# Shaping a nanobody against DICTH_1339

The target was DICTH_1339, a putative regulatory protein from Dictyoglomus thermophilum. Its binding site combined an exposed strand edge with nonpolar side chains, flanking helices and several acidic residues.

Target sequence: MKLVNIGFGNMVVSSRIVAIISPDSAPIKRFLSDAKTRNELIDATYGRKTRAVLVLDSGHIVLSALHPETIAARIEGGDKEEESY

Starting nanobody: EVQLVESGGRLVRTGGSLRLSCAASGYTINNAVMGWFRQAPGKEREVVAAIILVVDITWYADSVKGRFTISRDNAKNTVYLQMNSLKPEDTAVYYCARALGFLSGDEFSFYHIYWGQGTQVTVSS

Co-folded model of the target and the binder:
Amino acid sequence: MKLVNIGFGNMVVSSRIVAIISPDSAPIKRFLSDAKTRNELIDATYGRKTRAVLVLDSGHIVLSALHPETIAARIEGGDKEEESY
Amino acid sequence: EVQLVESGGRLVRTGGSLRLSCAASGYTINNAVMGWFRQAPGKEREVVAAIILVVDITWYADSVKGRFTISRDNAKNTVYLQMNSLKPEDTAVYYCARALGFLSGDEFSFYHIYWGQGTQVTVSS
């Protein structure tokens, strides 16, 4: 089990992330509205611009101010997945 | 161990229809990103369709929009690709894939891709 920092010390278990979506993608705008209505939207941006929308395996949506590429690299382990700190 | 097995590829006439199946084992698909890719002779493998299963977000390449539909059956742990109005340029080996999905703008990218074996689709004139 590996934790991924998604900004400001907020952590998500990396295996729970199934997709990373840029907020400018057309399908995501309607999806974000739906998630907010269902109270399944988690804002982890601390007021910064949303740069990544994380889809969790529960259907919850997490907003992050980190670039999607940064989060993807951290999921892939940046250096190595098995290195403990 | 994860295994993806495609089936349903065959020879069909132009204008015809065909449904491909991808049965998964060793993994439950309902919380994954699944996709269909194709590779025509002498060409690079290209993504055709994708689905983020937990939230039912689908994506299609422009070349197949309106003709192809990706769907799933959770009870059978299977995803499908319904292909209608087939054209000779749809001739290819079709691959099922499981991956981490990345959607930016109108482009869908895949990370940590797990491939199936492929199934041949041939569309005759």

Numbering runs sequentially along each chain and follows no antibody scheme. All structures and outcomes came from computational prediction, with no laboratory measurement behind them.

In the starting model, binder Gly101 and Leu103 in CDR3 paired through backbone hydrogen bonds with target Val18, Ile20 and Ser22. CDR2 lay against target Phe31 and Val55, and CDR1 touched target Asp57. Each step was compared with the parent sequence, meaning the best design up to that point.

## The strand edge and its neighbors

Step 1 combined V33T and V55I, and the design was predicted to bind far better. Binder Val33 had only grazed the target, whereas threonine, similar in shape but carrying a hydroxyl, hydrogen-bonded to the backbone of target Val18. Binder Ile55 kept the contacts with target Phe31 and Val55 while offering more nonpolar surface. Either replacement could have driven the gain, and both entered the parent sequence.

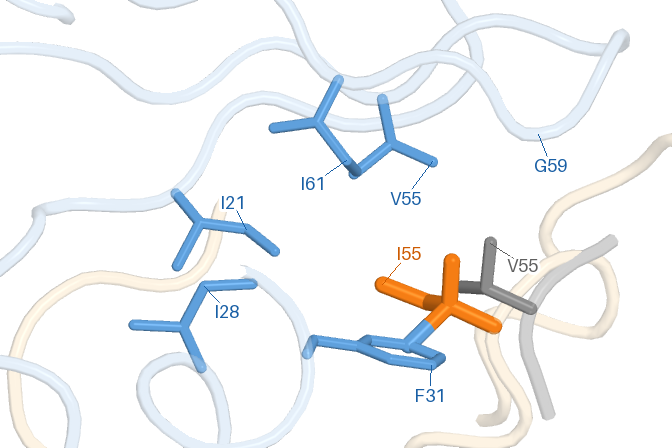
V55I is shown near target Phe31 and Val55, with the old side chain gray, the new one orange and target residues blue. Throughout, dashed lines are the polar contacts of just the one model drawn; a bond that most other predictions lack is treated as absent in the text.

Step 2 made T33V, L103V and S104H, which worsened predicted binding and were discarded. Binder Val33 lost the hydrogen bond to target Val18. The shorter Val103 preserved the backbone pairing but no longer reached target Ser25, while binder His104 made only faint contact. Either loss may have mattered.

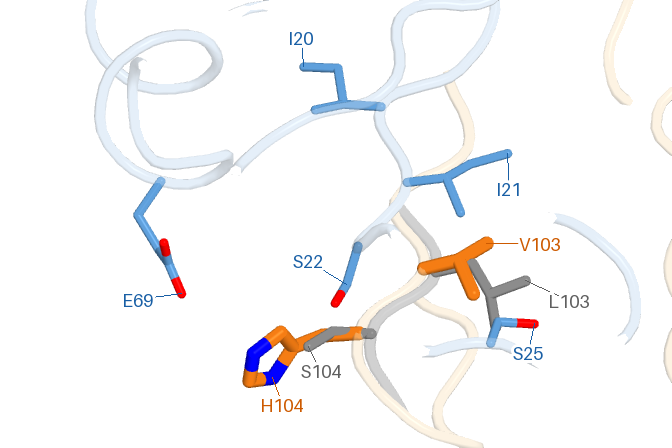
L103V and S104H are shown with target Ile20, Ile21, Ser22, Ser25 and Glu69.

In step 3, N31T left predicted binding about the same and was not kept. Binder Thr31 rested against target Asp57 as asparagine had, suggesting that either small polar residue could serve in this setting.

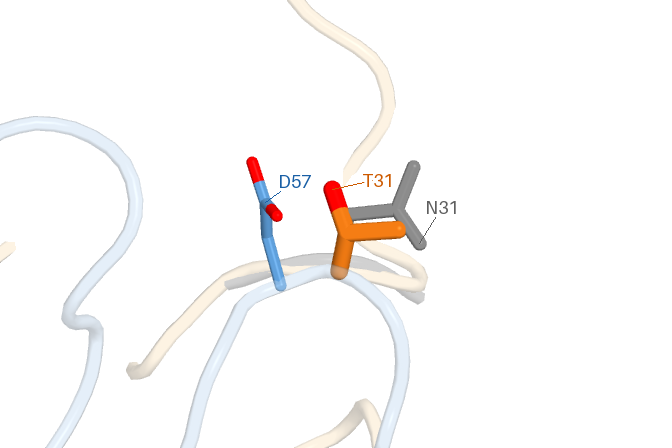
N31T is shown beside target Asp57.

## CDR3 and the polar rim

With H112Q in step 4, the nanobody was predicted to bind slightly better. Binder His112 had leaned on target Ile75, whereas glutamine only skimmed Ile75 and Glu76. The contacts did not explain the improvement, but Gln112 joined the parent sequence.

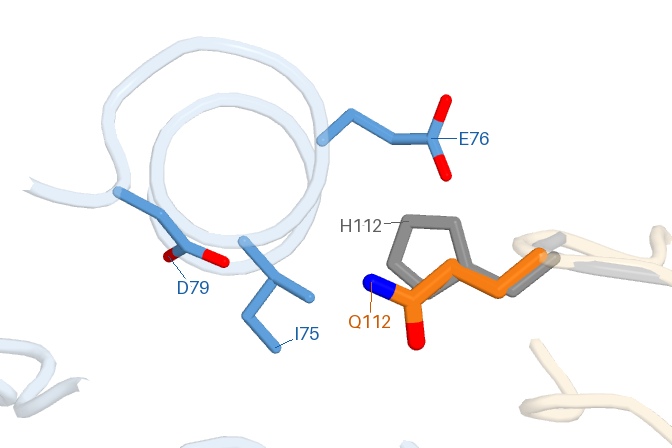
H112Q is shown with target Ile75, Glu76 and Asp79.

Step 5 introduced N30R, A32S and S104E, and predicted binding was slightly better. Binder position 30 had no consistent target contact before or after, and position 32 still only brushed target Val18. Binder Glu104 settled against target Ser22 but brought its negative charge near target Glu69. These mixed changes offered no clear cause for the gain. All three replacements were carried forward.

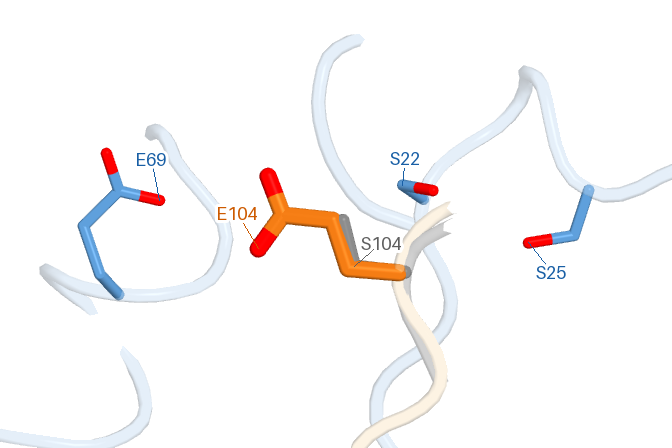
S104E is shown with target Ser22, Ser25 and Glu69.

The design from step 6, carrying N31H, G101I and L103Y, was predicted to bind far worse and was dropped. Binder His31 gained a hydrogen bond to the backbone of target Asp57, and the CDR3 backbone pairing survived. Binder Tyr103 touched target Ser25 and Ala26 but lost leucine's contact with Ile21. A branched isoleucine in place of glycine may also have strained the paired strand, although no replacement was tested alone.

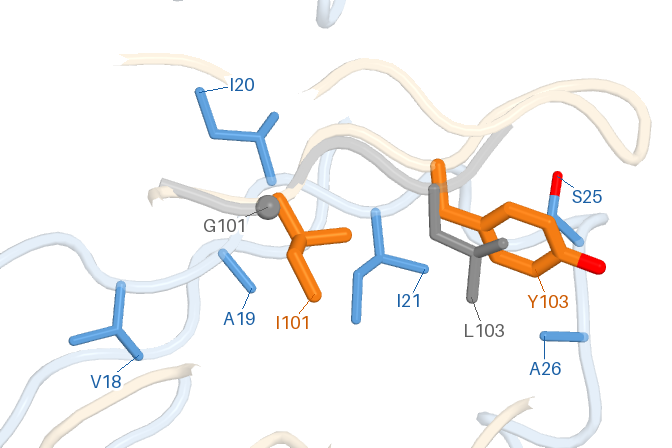
L103Y and G101I are shown along target Val18 to Ile21, with Ser25 and Ala26.

Step 7 paired E104N with G105Y and made little difference to predicted binding. Binder Asn104 removed the like charge near target Glu69 and hydrogen-bonded to Ser22. The backbone bond from binder position 105 moved from target Ser22 to Ser25. Some CDR2 packing was lost, perhaps offsetting any benefit, and the parent sequence stood.

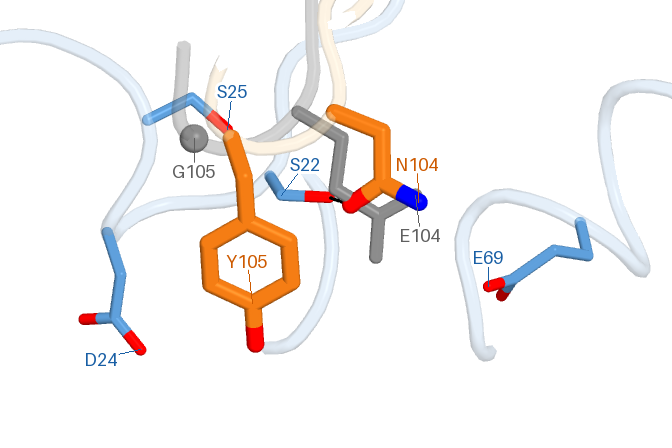
E104N and G105Y are shown with target Ser22, Asp24, Ser25 and Glu69.

N31T returned in step 8, again with essentially unchanged predicted binding. Threonine preserved the contact with target Asp57 and added no new one, and the parent sequence retained Asn31.

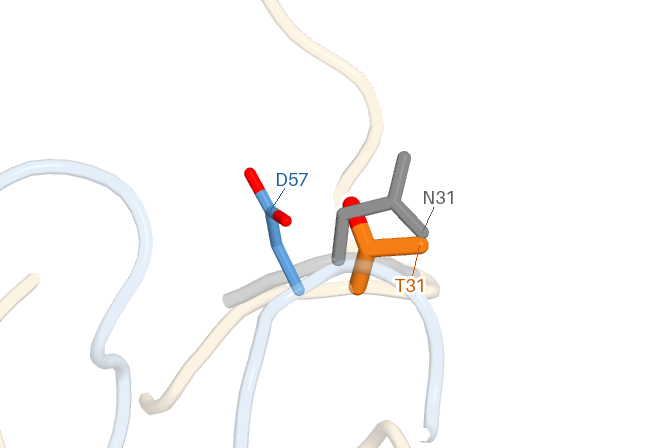
N31T is shown next to target Asp57.

Step 9, Y111R, was predicted to bind about as well as the parent sequence and was not adopted. Binder Tyr111 had lain across target Ala72 and Glu76. Arginine formed a salt bridge with Glu76 but gave up Ala72. Surface charge pairs compete with water, so the bridge may only have repaid the lost packing.

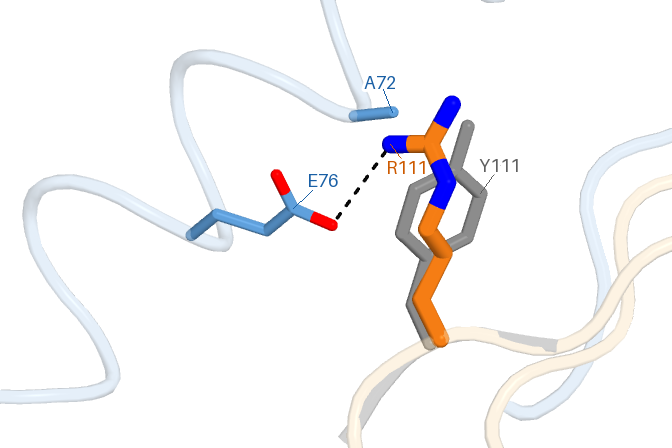
Y111R is shown with target Ala72 and Glu76.

## The nonpolar patch and surrounding contacts

Step 10 brought together V54L, I55W and E104S, giving a design predicted to bind better, which became the parent sequence. Binder Ile55 had touched target Phe31 and Val55; tryptophan also reached Ile21, Ile28, Leu32, Val53 and Ile61. Its broad ring plausibly suited this nonpolar patch between helix and strands. Binder Leu54 added contact with target Gly59, and Ser104 removed the charge near target Glu69, so this step alone could not assign the credit.

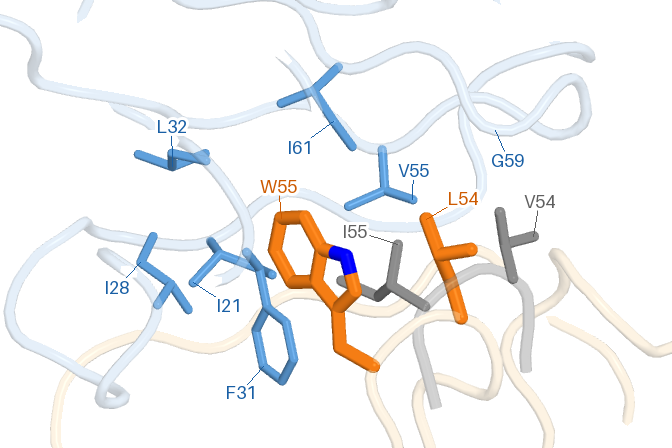
I55W and V54L are shown with target Ile21, Ile28, Phe31, Leu32, Val55, Gly59 and Ile61.

When step 11 made N31T in this background, predicted binding was worse, and Asn31 stayed. Both residues touched target Asp57 and hydrogen-bonded to its backbone, so their own contacts did not explain the decline. Binder Leu54 lost contact with target Val55, hinting that the previously tolerated threonine fitted less well alongside the altered CDR2.

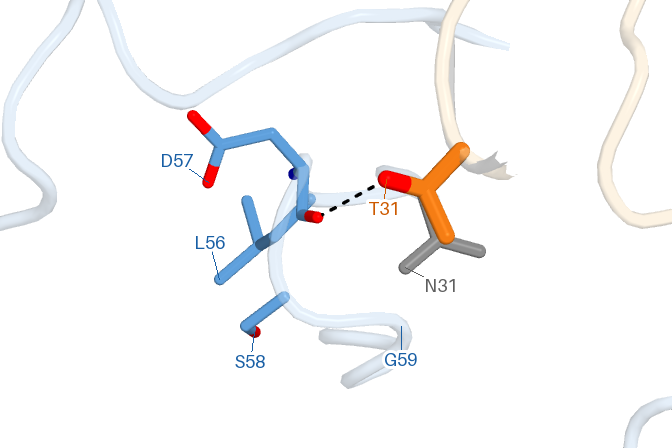
N31T is shown with target Leu56, Asp57, Ser58 and Gly59.

Step 12 repeated Y111R, which was now predicted to bind worse and was set aside. Arginine again formed a salt bridge with target Glu76, but this time it kept none of tyrosine's packing against Ala72 or Glu76. The charge pair alone apparently could not replace a ring lying on the helix.

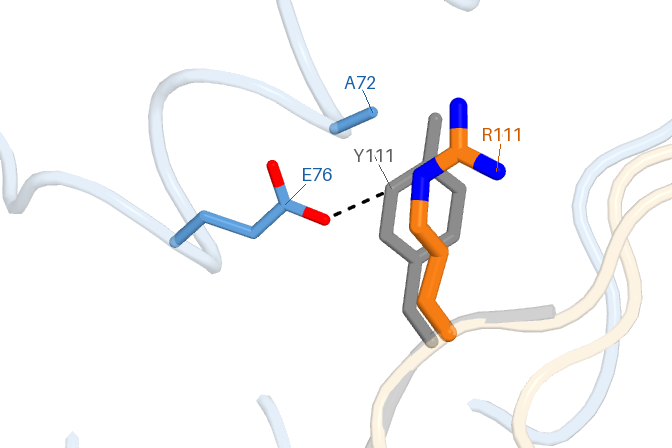
Y111R is shown beside target Ala72 and Glu76.

After A99W in step 13, predicted binding was far worse, and the replacement was rejected. Binder Ala99 had made only marginal contact with target Val18. The tryptophan variant could not be placed reliably on the target, leaving its contacts unknown. The large ring may have disturbed the base of CDR3, but that remained conjecture.

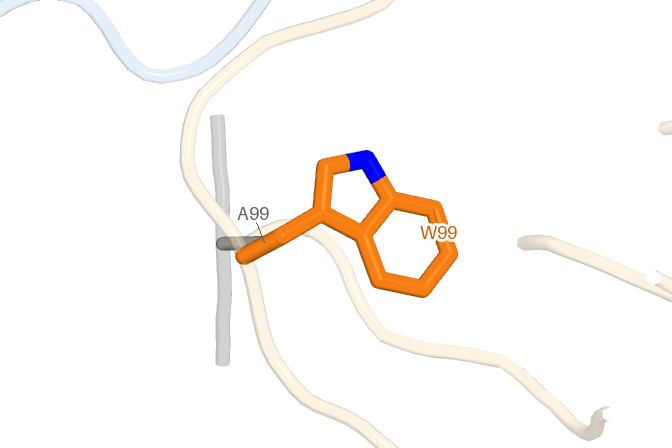
A99W is shown with no target residue near enough to be drawn.

Step 14 applied L54I, W55I and I57L, for slightly worse predicted binding. Binder Ile55 covered only target Phe31 and Val55, while Ile54 shifted toward target Asp57, Ser58 and Gly59. Binder Leu57 met target Pro27 and Phe31, where isoleucine had scarcely engaged the target, and may have partly compensated for the missing ring. The parent sequence was unchanged.

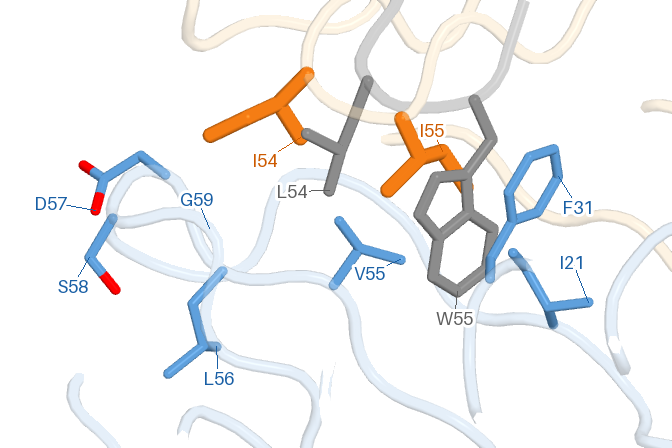
W55I and L54I are shown with target Ile21, Phe31 and Val55 to Gly59.

## The helices on either side

S104L, in step 15, had no appreciable effect on predicted binding and was not retained. Binder Ser104 had only brushed the target, whereas leucine rested on target Pro68 and Glu69. Binder Phe102 meanwhile lost its contact with Glu69, so packing may simply have been redistributed.

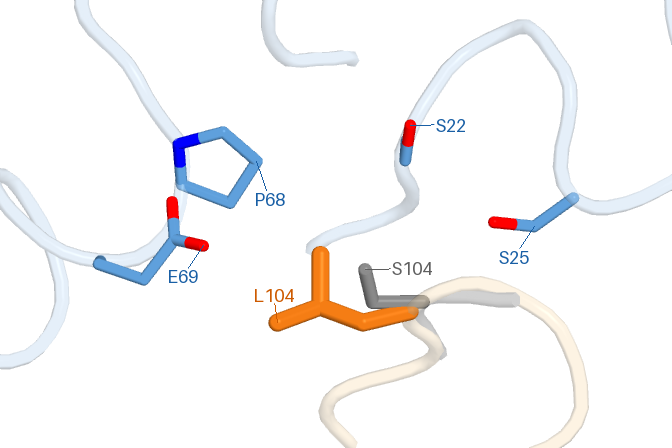
S104L is shown with target Ser22, Ser25, Pro68 and Glu69.

Step 16 combined W55I, F102L and L103F; the result was predicted to bind slightly worse and was discarded. Binder Ile55 reached only target Phe31. Binder Leu102 kept target Pro68 but lost Ile20, Glu69 and Ala72, and binder Phe103 held the backbone pairing without touching target Ile21. New contacts from binder Ile57 to target Ile21 and Pro27 may have softened these losses.

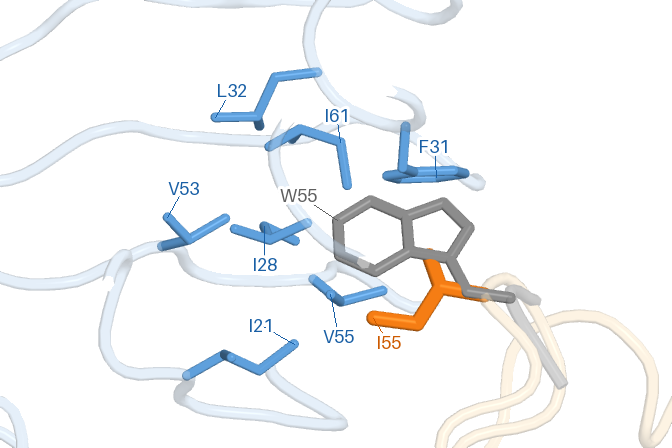
W55I is shown with target Ile21, Ile28, Phe31, Leu32, Val53, Val55 and Ile61.

In step 17, F102K gave slightly better predicted binding and entered the parent sequence. Lysine kept phenylalanine's contacts with target Ile20, Pro68 and Ala72, presumably through its hydrocarbon stem, though not the one with Glu69. Binder Ser104 gained a hydrogen bond to that glutamate. A positive charge may have suited this acidic helix, but Lys102 formed no modelled salt bridge.

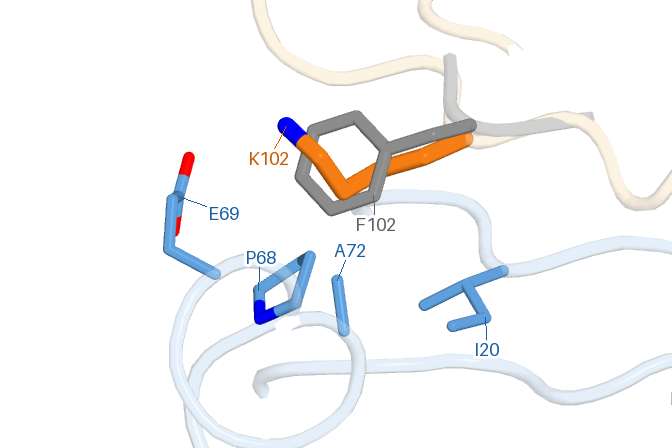
F102K is shown with target Ile20, Pro68, Glu69 and Ala72.

Step 18 made W55I alone, and the design was predicted to bind worse. Of the whole patch that tryptophan had covered, isoleucine retained only target Phe31. This isolated replacement supported the inference that broad nonpolar coverage mattered here, and binder Trp55 was kept.

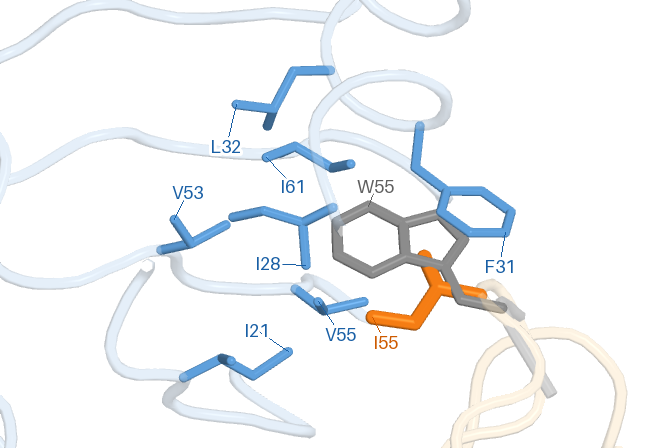
W55I is shown among target Ile21, Ile28, Phe31, Leu32, Val53, Val55 and Ile61.

## The interface as a whole

The best design came from step 17. It differed from the start by N30R, A32S, V33T, V54L, V55W, F102K and H112Q, and was predicted to bind far better, with a confidently modelled interface.

Final nanobody: EVQLVESGGRLVRTGGSLRLSCAASGYTIRNSTMGWFRQAPGKEREVVAAIILLWDITWYADSVKGRFTISRDNAKNTVYLQMNSLKPEDTAVYYCARALGKLSGDEFSFYQIYWGQGTQVTVSS

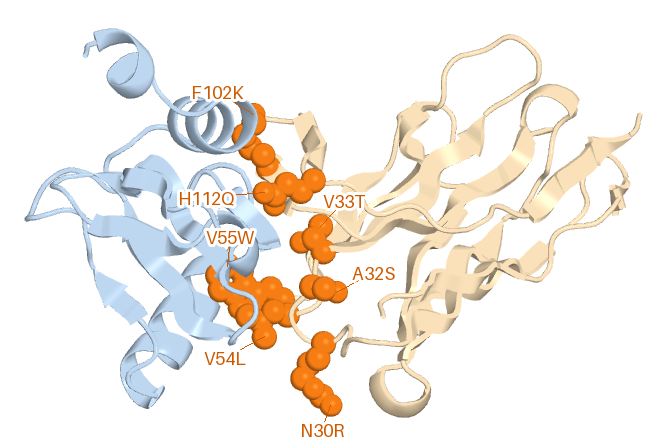
The final complex is shown with the target pale blue, the binder pale orange and side chains that differ from the start as orange spheres.

The predictions favored a binder that paired with the target's strand edge and covered the adjacent nonpolar patch. Binder Gly101 and Leu103 supplied the pairing, and the hydroxyl-bearing Thr33 added a bond to the backbone of target Val18, although their separate contributions were not isolated. The clearest preference was for a large aromatic side chain, tryptophan, at binder position 55, with nonpolar Leu54 beside it.

Around this core, the predictions favored binder Asn31 against target Asp57 and the Tyr111 ring across target Ala72 and Glu76. Lysine had a slight edge over phenylalanine at binder position 102, while position 104 appeared tolerant of varied chemistry.

They argued against shrinking binder Trp55, placing a bulky ring at Ala99 or trading Tyr111's packing for a salt bridge. With less certainty, since the replacements came in groups, they also disfavored enlarging Gly101 or replacing Leu103. A neutral replacement did not always stay neutral: N31T and Y111R both lowered predicted binding once the rest of the interface had changed.